# Fitting a minibinder to a SocA-like antitoxin domain

The target was a SocA-like Panacea domain-containing antitoxin protein from Eubacteriales: MNSSMDIAKYVVDYCTRCGKPITNLQLQKILYYVQLNFIRVFAELAFPENIQAWQYGPVVPNVYEWFSSYGPTKICNLYENVTNMFSAEEEKLIKRVINACTSITPWELVEKSHRPGSPWSKVYNGTKVDIPIEYIREYACAK

The starting design was a 74-residue minibinder: QLFDAIFEAFKKAKFSDEEAFEAMLEYFERNGFKASRKEIMAYFLQAYGMSEEEFKKRMKSSSSFSKEAQELLQ

Predicted starting complex, target first:
């Protein structure tokens, strides 16, 4: 199992190499949907770190803080050896999630993560709180 | 007042509308300021003199994004 930071570095490197660097907000939503889709496709977590409910959606706090110096600007960076952390099938799924998240606007990414019935909506109370992993598993496995 | 000052700073930095919206979200998140996504939208409508319909066209995905993307982002 890779860390959330390992996946984040893969995502940043991939987006930079594709000429479409992403922001920290996009990165957080990508991590959230990577976790959901790993559970859906592989019945496994992509990363062990907690996801929190913040006012604009799910956030992985350690990754958010790591890239916080970029503020709202695009994260342009390259990392070595990021691809050998994943099987071909895992990497393919991560790429599909990246492409899906970057095909819609930040407005819409936040809107989707706030859906009624989503893990975020079940716990958000105006403060930053952990989203229980069980809520994420239940949501991922629901029809 | 606060949105006006932030928005003028983004215009000087030549942020696109989408970038400015995202930057306001990040600014509010980092500084612990509470503002709903809708409140931020209302300021954009006023600042640009645009309708909510125009905002949605610029800030919401078209119905043409792929079925795959729709499934992955459920």

The binder's second helix lay across target Leu25, Tyr56, Tyr64 and Pro72. Its middle helices gathered around target Trp107, and its tail reached Tyr33, Arg96, Ala100 and Ile104.

All structures and binding outcomes here are computational predictions, not measurements. Each trial mutated the reference, meaning the best binder so far, and was compared with it.

## Trial 1: alanine 23 to serine, glutamate 29 to methionine, alanine 35 to valine, glutamine 74 to asparagine

The modelled interaction got weaker. Met29 kept the glutamate's contacts with target Trp54 and Tyr56 and added Tyr64, while Ser23 stayed against Pro72. Val35 and Asn74 gained hydrogen bonds to target Gln55 and Arg115, respectively. These gains did not explain the decline.

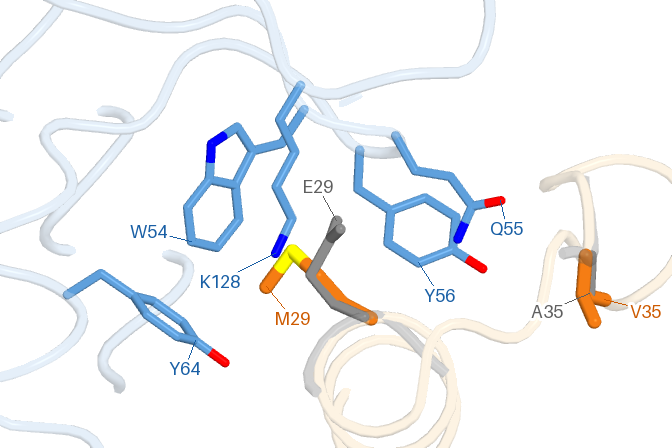
Glutamate 29 to methionine and alanine 35 to valine near target Trp54, Gln55 and Tyr56, with old side chains gray, new ones orange and target residues blue. Dashes in these pictures mark polar contacts in a single prediction; the text goes by what most predictions agree on, which may be fewer bonds.

## Trial 2: alanine 23 to leucine, phenylalanine 55 to tyrosine, phenylalanine 65 to leucine

This set made the modelled interaction much weaker, leaving no reliable placement for the binder. Ala23 had rested against target Pro72, Phe55 against Trp107 and Phe65 against Ile104. Reshaping any of these nonpolar contacts could have spoiled the fit.

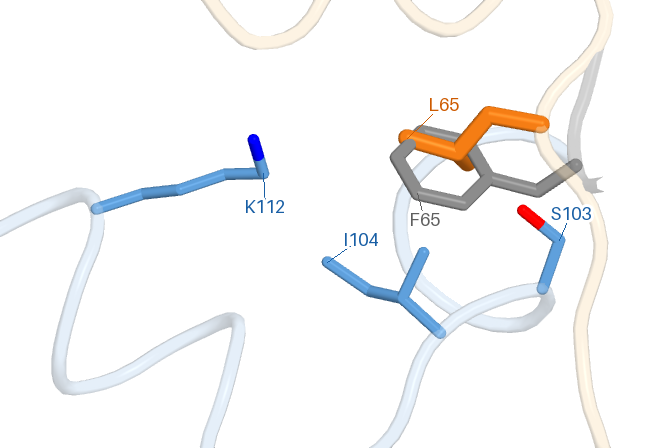
Phenylalanine 65 to leucine beside target Ser103, Ile104 and Lys112.

## Trial 3: glutamate 19 to asparagine, glutamate 26 to isoleucine, arginine 37 to aspartate, phenylalanine 65 to histidine

The modelled interaction became far weaker, and the binder's position uncertain. Isoleucine could not reproduce Glu26's hydrogen bond to target Tyr64. Aspartate also put a negative charge where Arg37 had met target Glu111, possibly causing repulsion.

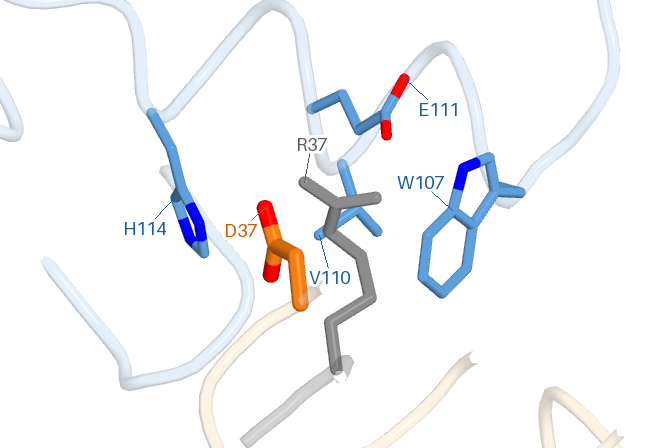
Arginine 37 to aspartate near target Trp107, Val110 and Glu111.

## Trial 4: leucine 25 to tyrosine, methionine 41 to arginine, glutamate 68 to glutamine

A much weaker modelled interaction followed, without a trustworthy complex. Tyrosine may have crowded target Leu25 and Tyr56, and arginine brought charge to Met41's contact with target Trp107. Neutral glutamine could not keep Glu68's salt bridge to target Arg96.

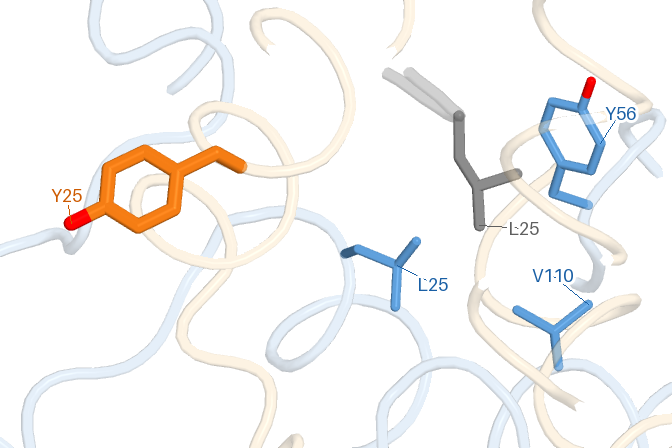
Leucine 25 to tyrosine, overlaid on the earlier pose, near target Leu25, Tyr56 and Val110.

## Trial 5: glutamate 29 to methionine, lysine 60 to arginine, glutamate 68 to tryptophan

Here the modelled interaction weakened sharply, and no dependable pose emerged. Arginine preserved the charge that paired Lys60 with target Glu111. Removing the acids beside target Tyr56 and Arg96 seemed the likelier cause.

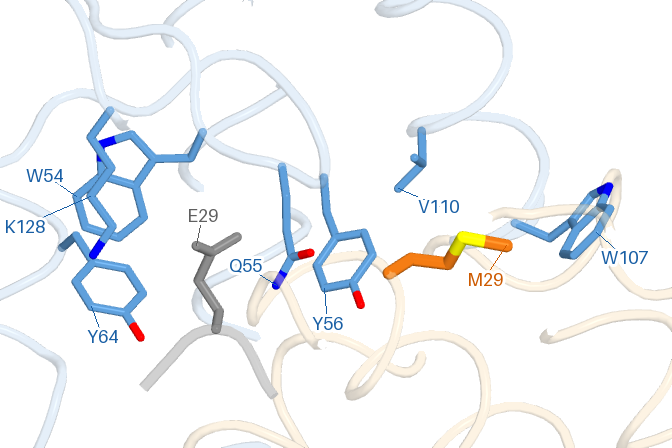
Glutamate 29 to methionine, overlaid on the earlier pose, near target Trp54, Tyr56 and Tyr64.

## Trial 6: phenylalanine 55 to isoleucine, serine 61 to alanine, leucine 73 to isoleucine

The modelled interaction got far weaker, with the docking unresolved. The mutations removed an aromatic neighbour of target Trp107 and the hydroxyl that bonded to Glu108. Leu73 had nestled among target Tyr33, Ala100, Cys101 and Ile104, where isoleucine's different branching may have fitted poorly.

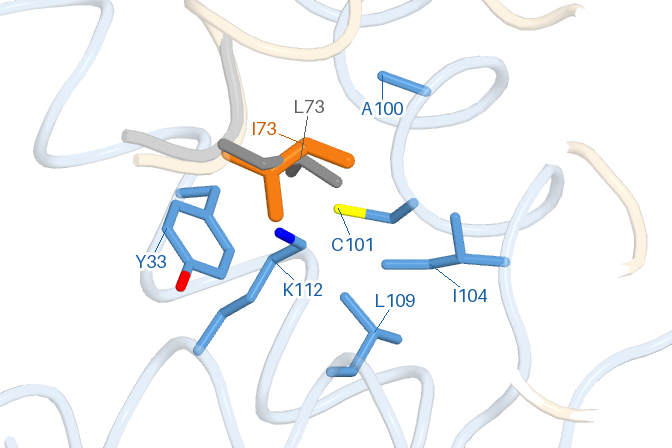
Leucine 73 to isoleucine among target Tyr33, Ala100, Cys101 and Ile104.

## Trial 7: glutamate 22 to glycine

The modelled interaction got stronger, and this design became the reference. Glu22 had hydrogen-bonded to target Thr23 and pressed against Leu25 and Pro106, which glycine only grazed. Elsewhere, binder Glu19 gained a salt bridge to target Lys74, and Phe10 reached Pro72. Removing a charged side chain from a tight, largely nonpolar spot may have let the helix settle.

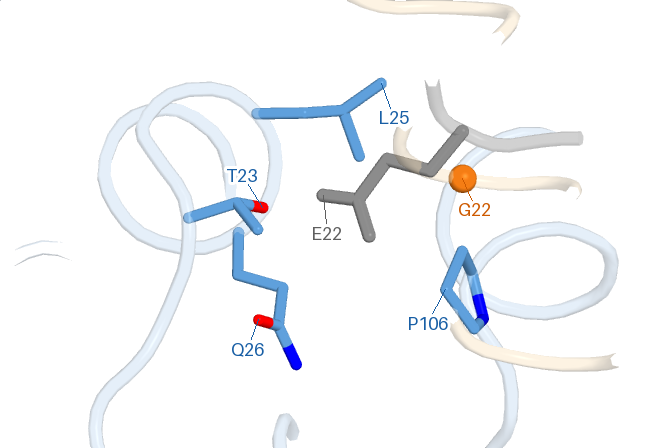
Glutamate 22 to glycine beside target Thr23, Leu25 and Pro106.

## Trial 8: leucine 25 to isoleucine, tyrosine 27 to tryptophan, phenylalanine 28 to tyrosine, phenylalanine 33 to tryptophan

Together these gave a weaker modelled interaction. Ile25 and Tyr28 still met target Tyr56, Trp33 kept the backbone bond to Gln55, and Trp27 leaned more firmly on Pro72. The contacts offered no clear cause.

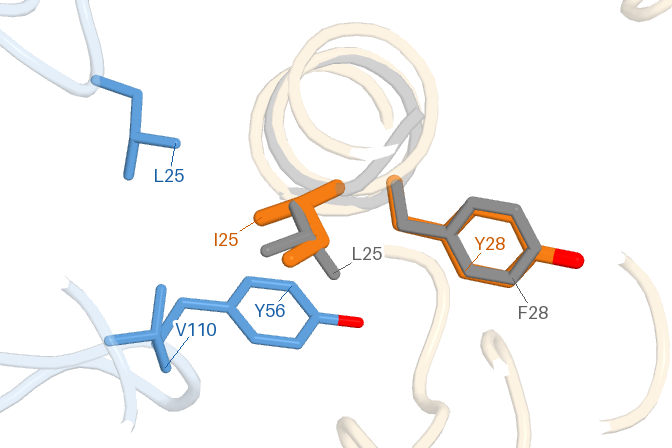
Leucine 25 to isoleucine and phenylalanine 28 to tyrosine near target Leu25, Tyr56 and Val110.

## Trial 9: arginine 37 to phenylalanine

This mutation weakened the modelled interaction. The ring covered target Trp107, Val110 and Glu111, as arginine had, but binder Lys60 lost its salt bridge to Glu111. In this setting, the new ring may not have repaid the lost charge attraction.

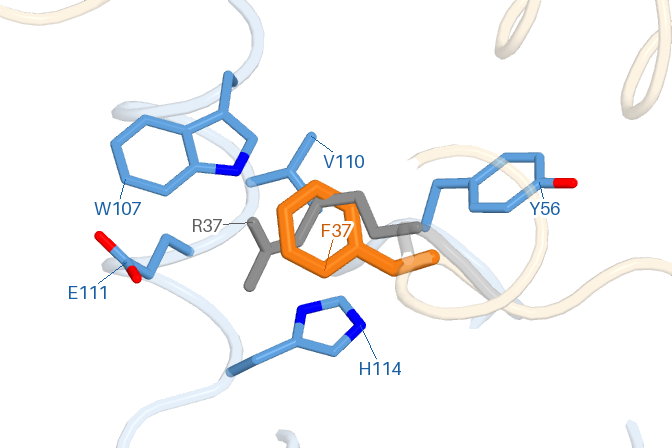
Arginine 37 to phenylalanine against target Trp107, Val110 and Glu111.

## Trial 10: phenylalanine 15 to glutamine, glutamate 29 to methionine, lysine 60 to asparagine, glutamate 68 to proline

The modelled interaction was much weaker, and the binder could not be placed reliably. Gone were the side chains that hydrogen-bonded to target Tyr56's backbone and formed salt bridges with Glu111 and Arg96. Proline may also have disrupted the last helix.

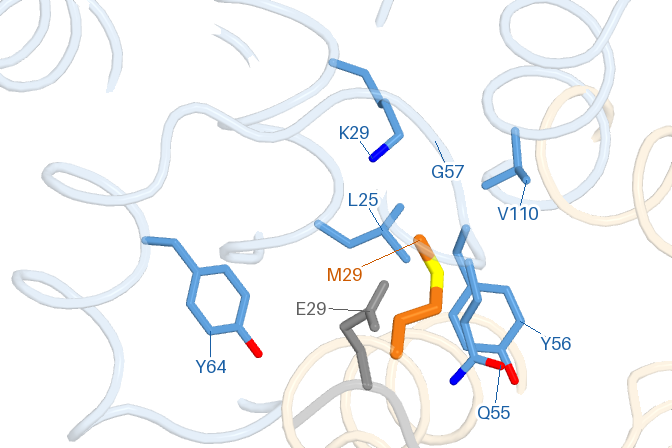
Glutamate 29 to methionine, overlaid on the earlier pose, near target Gln55, Tyr56 and Tyr64.

## Trial 11: leucine 25 to methionine, arginine 30 to phenylalanine, serine 62 to aspartate

The modelled interaction stayed about the same, so the reference stood. Met25 extended leucine's contacts to target Pro106 and Val110. However, Phe30 gave up arginine's hydrogen bond to target Ser68, and Asp62 lost the backbone bond to Glu108. Gains and losses may have cancelled.

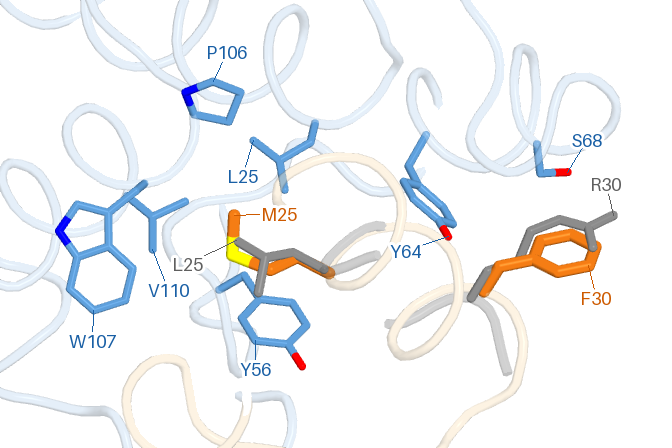
Leucine 25 to methionine and arginine 30 to phenylalanine near target Leu25, Ser68, Pro106 and Val110.

## Trial 12: lysine 34 to arginine, glutamate 68 to methionine, leucine 72 to phenylalanine

These left the modelled interaction far weaker and the pose in doubt. Lys34 had bonded to target Gly126's backbone, and Leu72 had fitted against Arg96 and Ala100, where a ring may have been too bulky. Methionine again removed Glu68's charge.

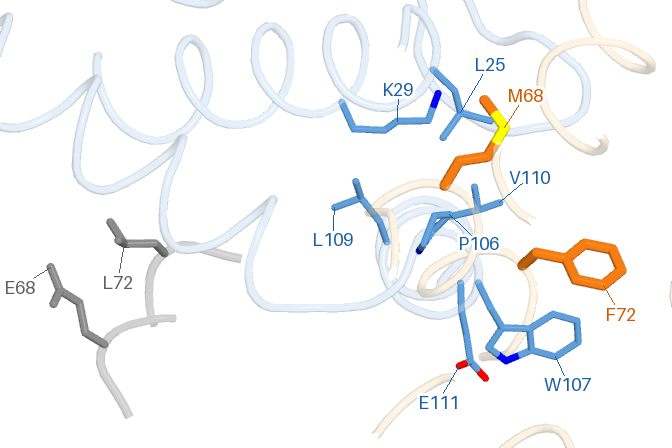
Leucine 72 to phenylalanine and glutamate 68 to methionine, overlaid on the earlier pose, with target Pro106, Trp107 and Val110 drawn.

## Trial 13: glutamate 29 to methionine

On its own, this made the modelled interaction much weaker, with no convincing pose. Glu29 had lain against target Trp54 and Tyr56 while hydrogen-bonding to Tyr56's backbone. Methionine offered similar length without the carboxylate, suggesting that polar chemistry mattered even among these aromatic rings.

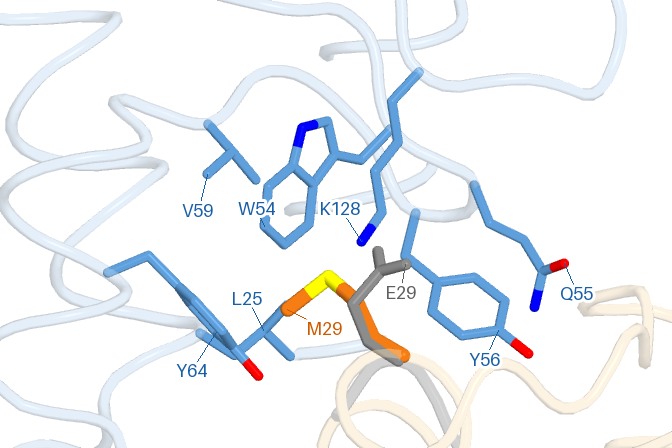
Glutamate 29 to methionine near target Trp54, Tyr56 and Lys128.

## Trial 14: leucine 25 to methionine, alanine 35 to valine, lysine 60 to arginine

A stronger modelled interaction made this the new reference. Flexible Met25 again reached target Pro106 and Val110 while holding Leu25 and Tyr56. Val35 kept the backbone bonds to target Gln55 and Tyr56, and Arg60 kept the Glu111 salt bridge while shifting from Trp107 to Glu108. Broader nonpolar contact plausibly helped, though no mutation was isolated.

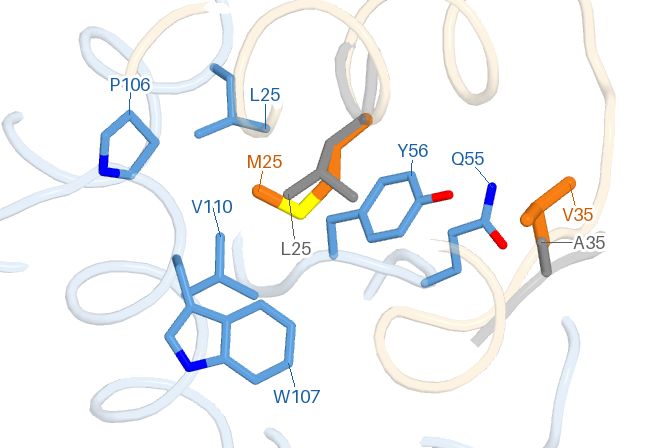
Leucine 25 to methionine and alanine 35 to valine near target Gln55, Tyr56, Pro106 and Val110.

## Trial 15: arginine 30 to tryptophan, arginine 37 to phenylalanine, serine 63 to asparagine, alanine 69 to valine

The modelled interaction grew stronger, and all four mutations were carried forward. Trp30 traded hydrogen bonds for contact across target Ser68, Ser69 and Gly71, and Phe37 left Tyr56 but reached His114. Asn63 bonded to target Ser103's backbone, where serine had made no lasting contact, and Val69 extended from Ala100 to Ile104. Binder Glu29 also gained a salt bridge to target Lys128.

Phe37 had hurt when introduced alone, so either its surroundings now suited it or the other mutations outweighed its cost.

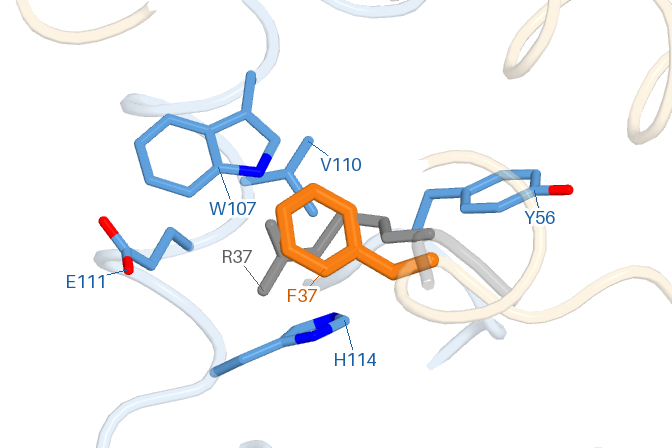
Arginine 37 to phenylalanine beside target Trp107, Val110, Glu111 and His114.

## Trial 16: glutamate 26 to aspartate, glutamate 29 to methionine, glutamine 74 to asparagine

This combination weakened the modelled interaction. The shorter Asp26 lost target Tyr64 and bonded to Thr23 and Leu25's backbone instead. Met29 forfeited the salt bridge to target Lys128, and Asn74 lost contact with Lys143. The missing polar links probably contributed.

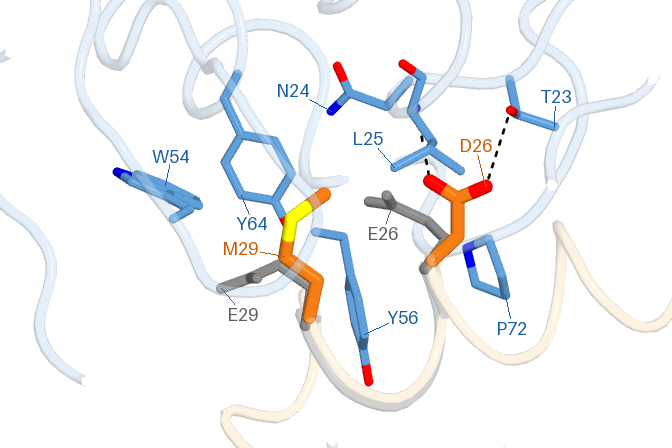
Glutamate 29 to methionine and glutamate 26 to aspartate near target Thr23, Leu25, Tyr56 and Tyr64.

## Trial 17: glutamate 18 to histidine, phenylalanine 21 to isoleucine, methionine 25 to glutamine, glutamate 26 to tryptophan

The modelled interaction got far weaker. His18, Ile21 and Trp26 kept their predecessors' partners, but polar Gln25 lost target Leu25, Pro106 and Val110, retaining only Tyr56. Vacating that nonpolar patch was a plausible cause, though the other mutations may have shared in it.

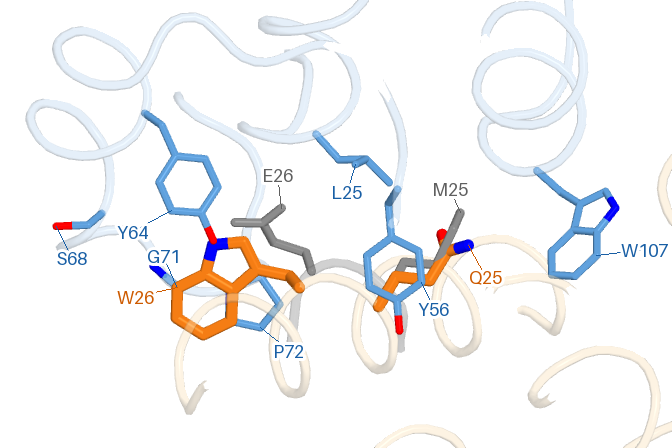
Glutamate 26 to tryptophan and methionine 25 to glutamine near target Leu25, Tyr56, Tyr64 and Pro72.

## The final design

The best design came from trial 15 and included the mutations of trials 7 and 14. Its modelled interaction was far stronger than the starting design's, with a confidently predicted interface.

Its sequence was: QLFDAIFEAFKKAKFSDEEAFGAMMEYFEWNGFKVSFKEIMAYFLQAYGMSEEEFKKRMRSSNSFSKEVQELLQ

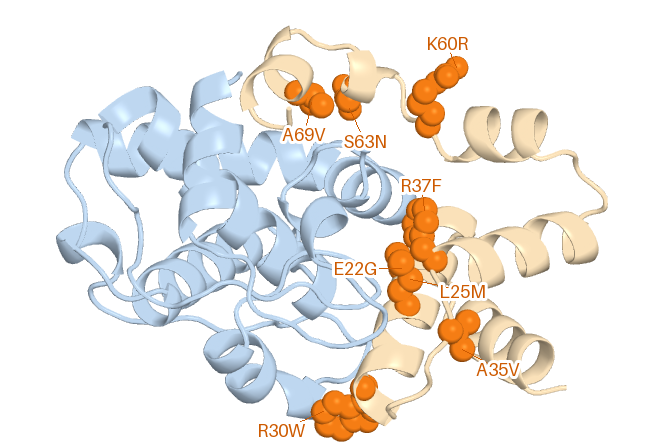
The final complex, with the target pale blue, the binder pale orange and side chains that differ from the start as orange spheres.

## What this target wants from a binder

The predictions favored nonpolar side chains over the central surface: methionine at binder position 25 between target Leu25, Tyr56, Pro106 and Val110, with Phe21, Phe55 and Met59 around Trp107. In the tail, Val69, Leu72 and Leu73 covered the region around target Ala100. Trp30 and Phe37 succeeded only as part of a group.

The clearest preferences, each tested alone, were glycine over glutamate at position 22 and glutamate over methionine at 29. Grouped mutations also supported keeping Glu26 for target Tyr64, Glu68 for Arg96 and a positive residue at 60 near Glu108 and Glu111.

The predictions argued against trading those charges for nonpolar bulk and, less certainly, against an acid at 37, tyrosine or glutamine at 25, or reshaping the tail leucines.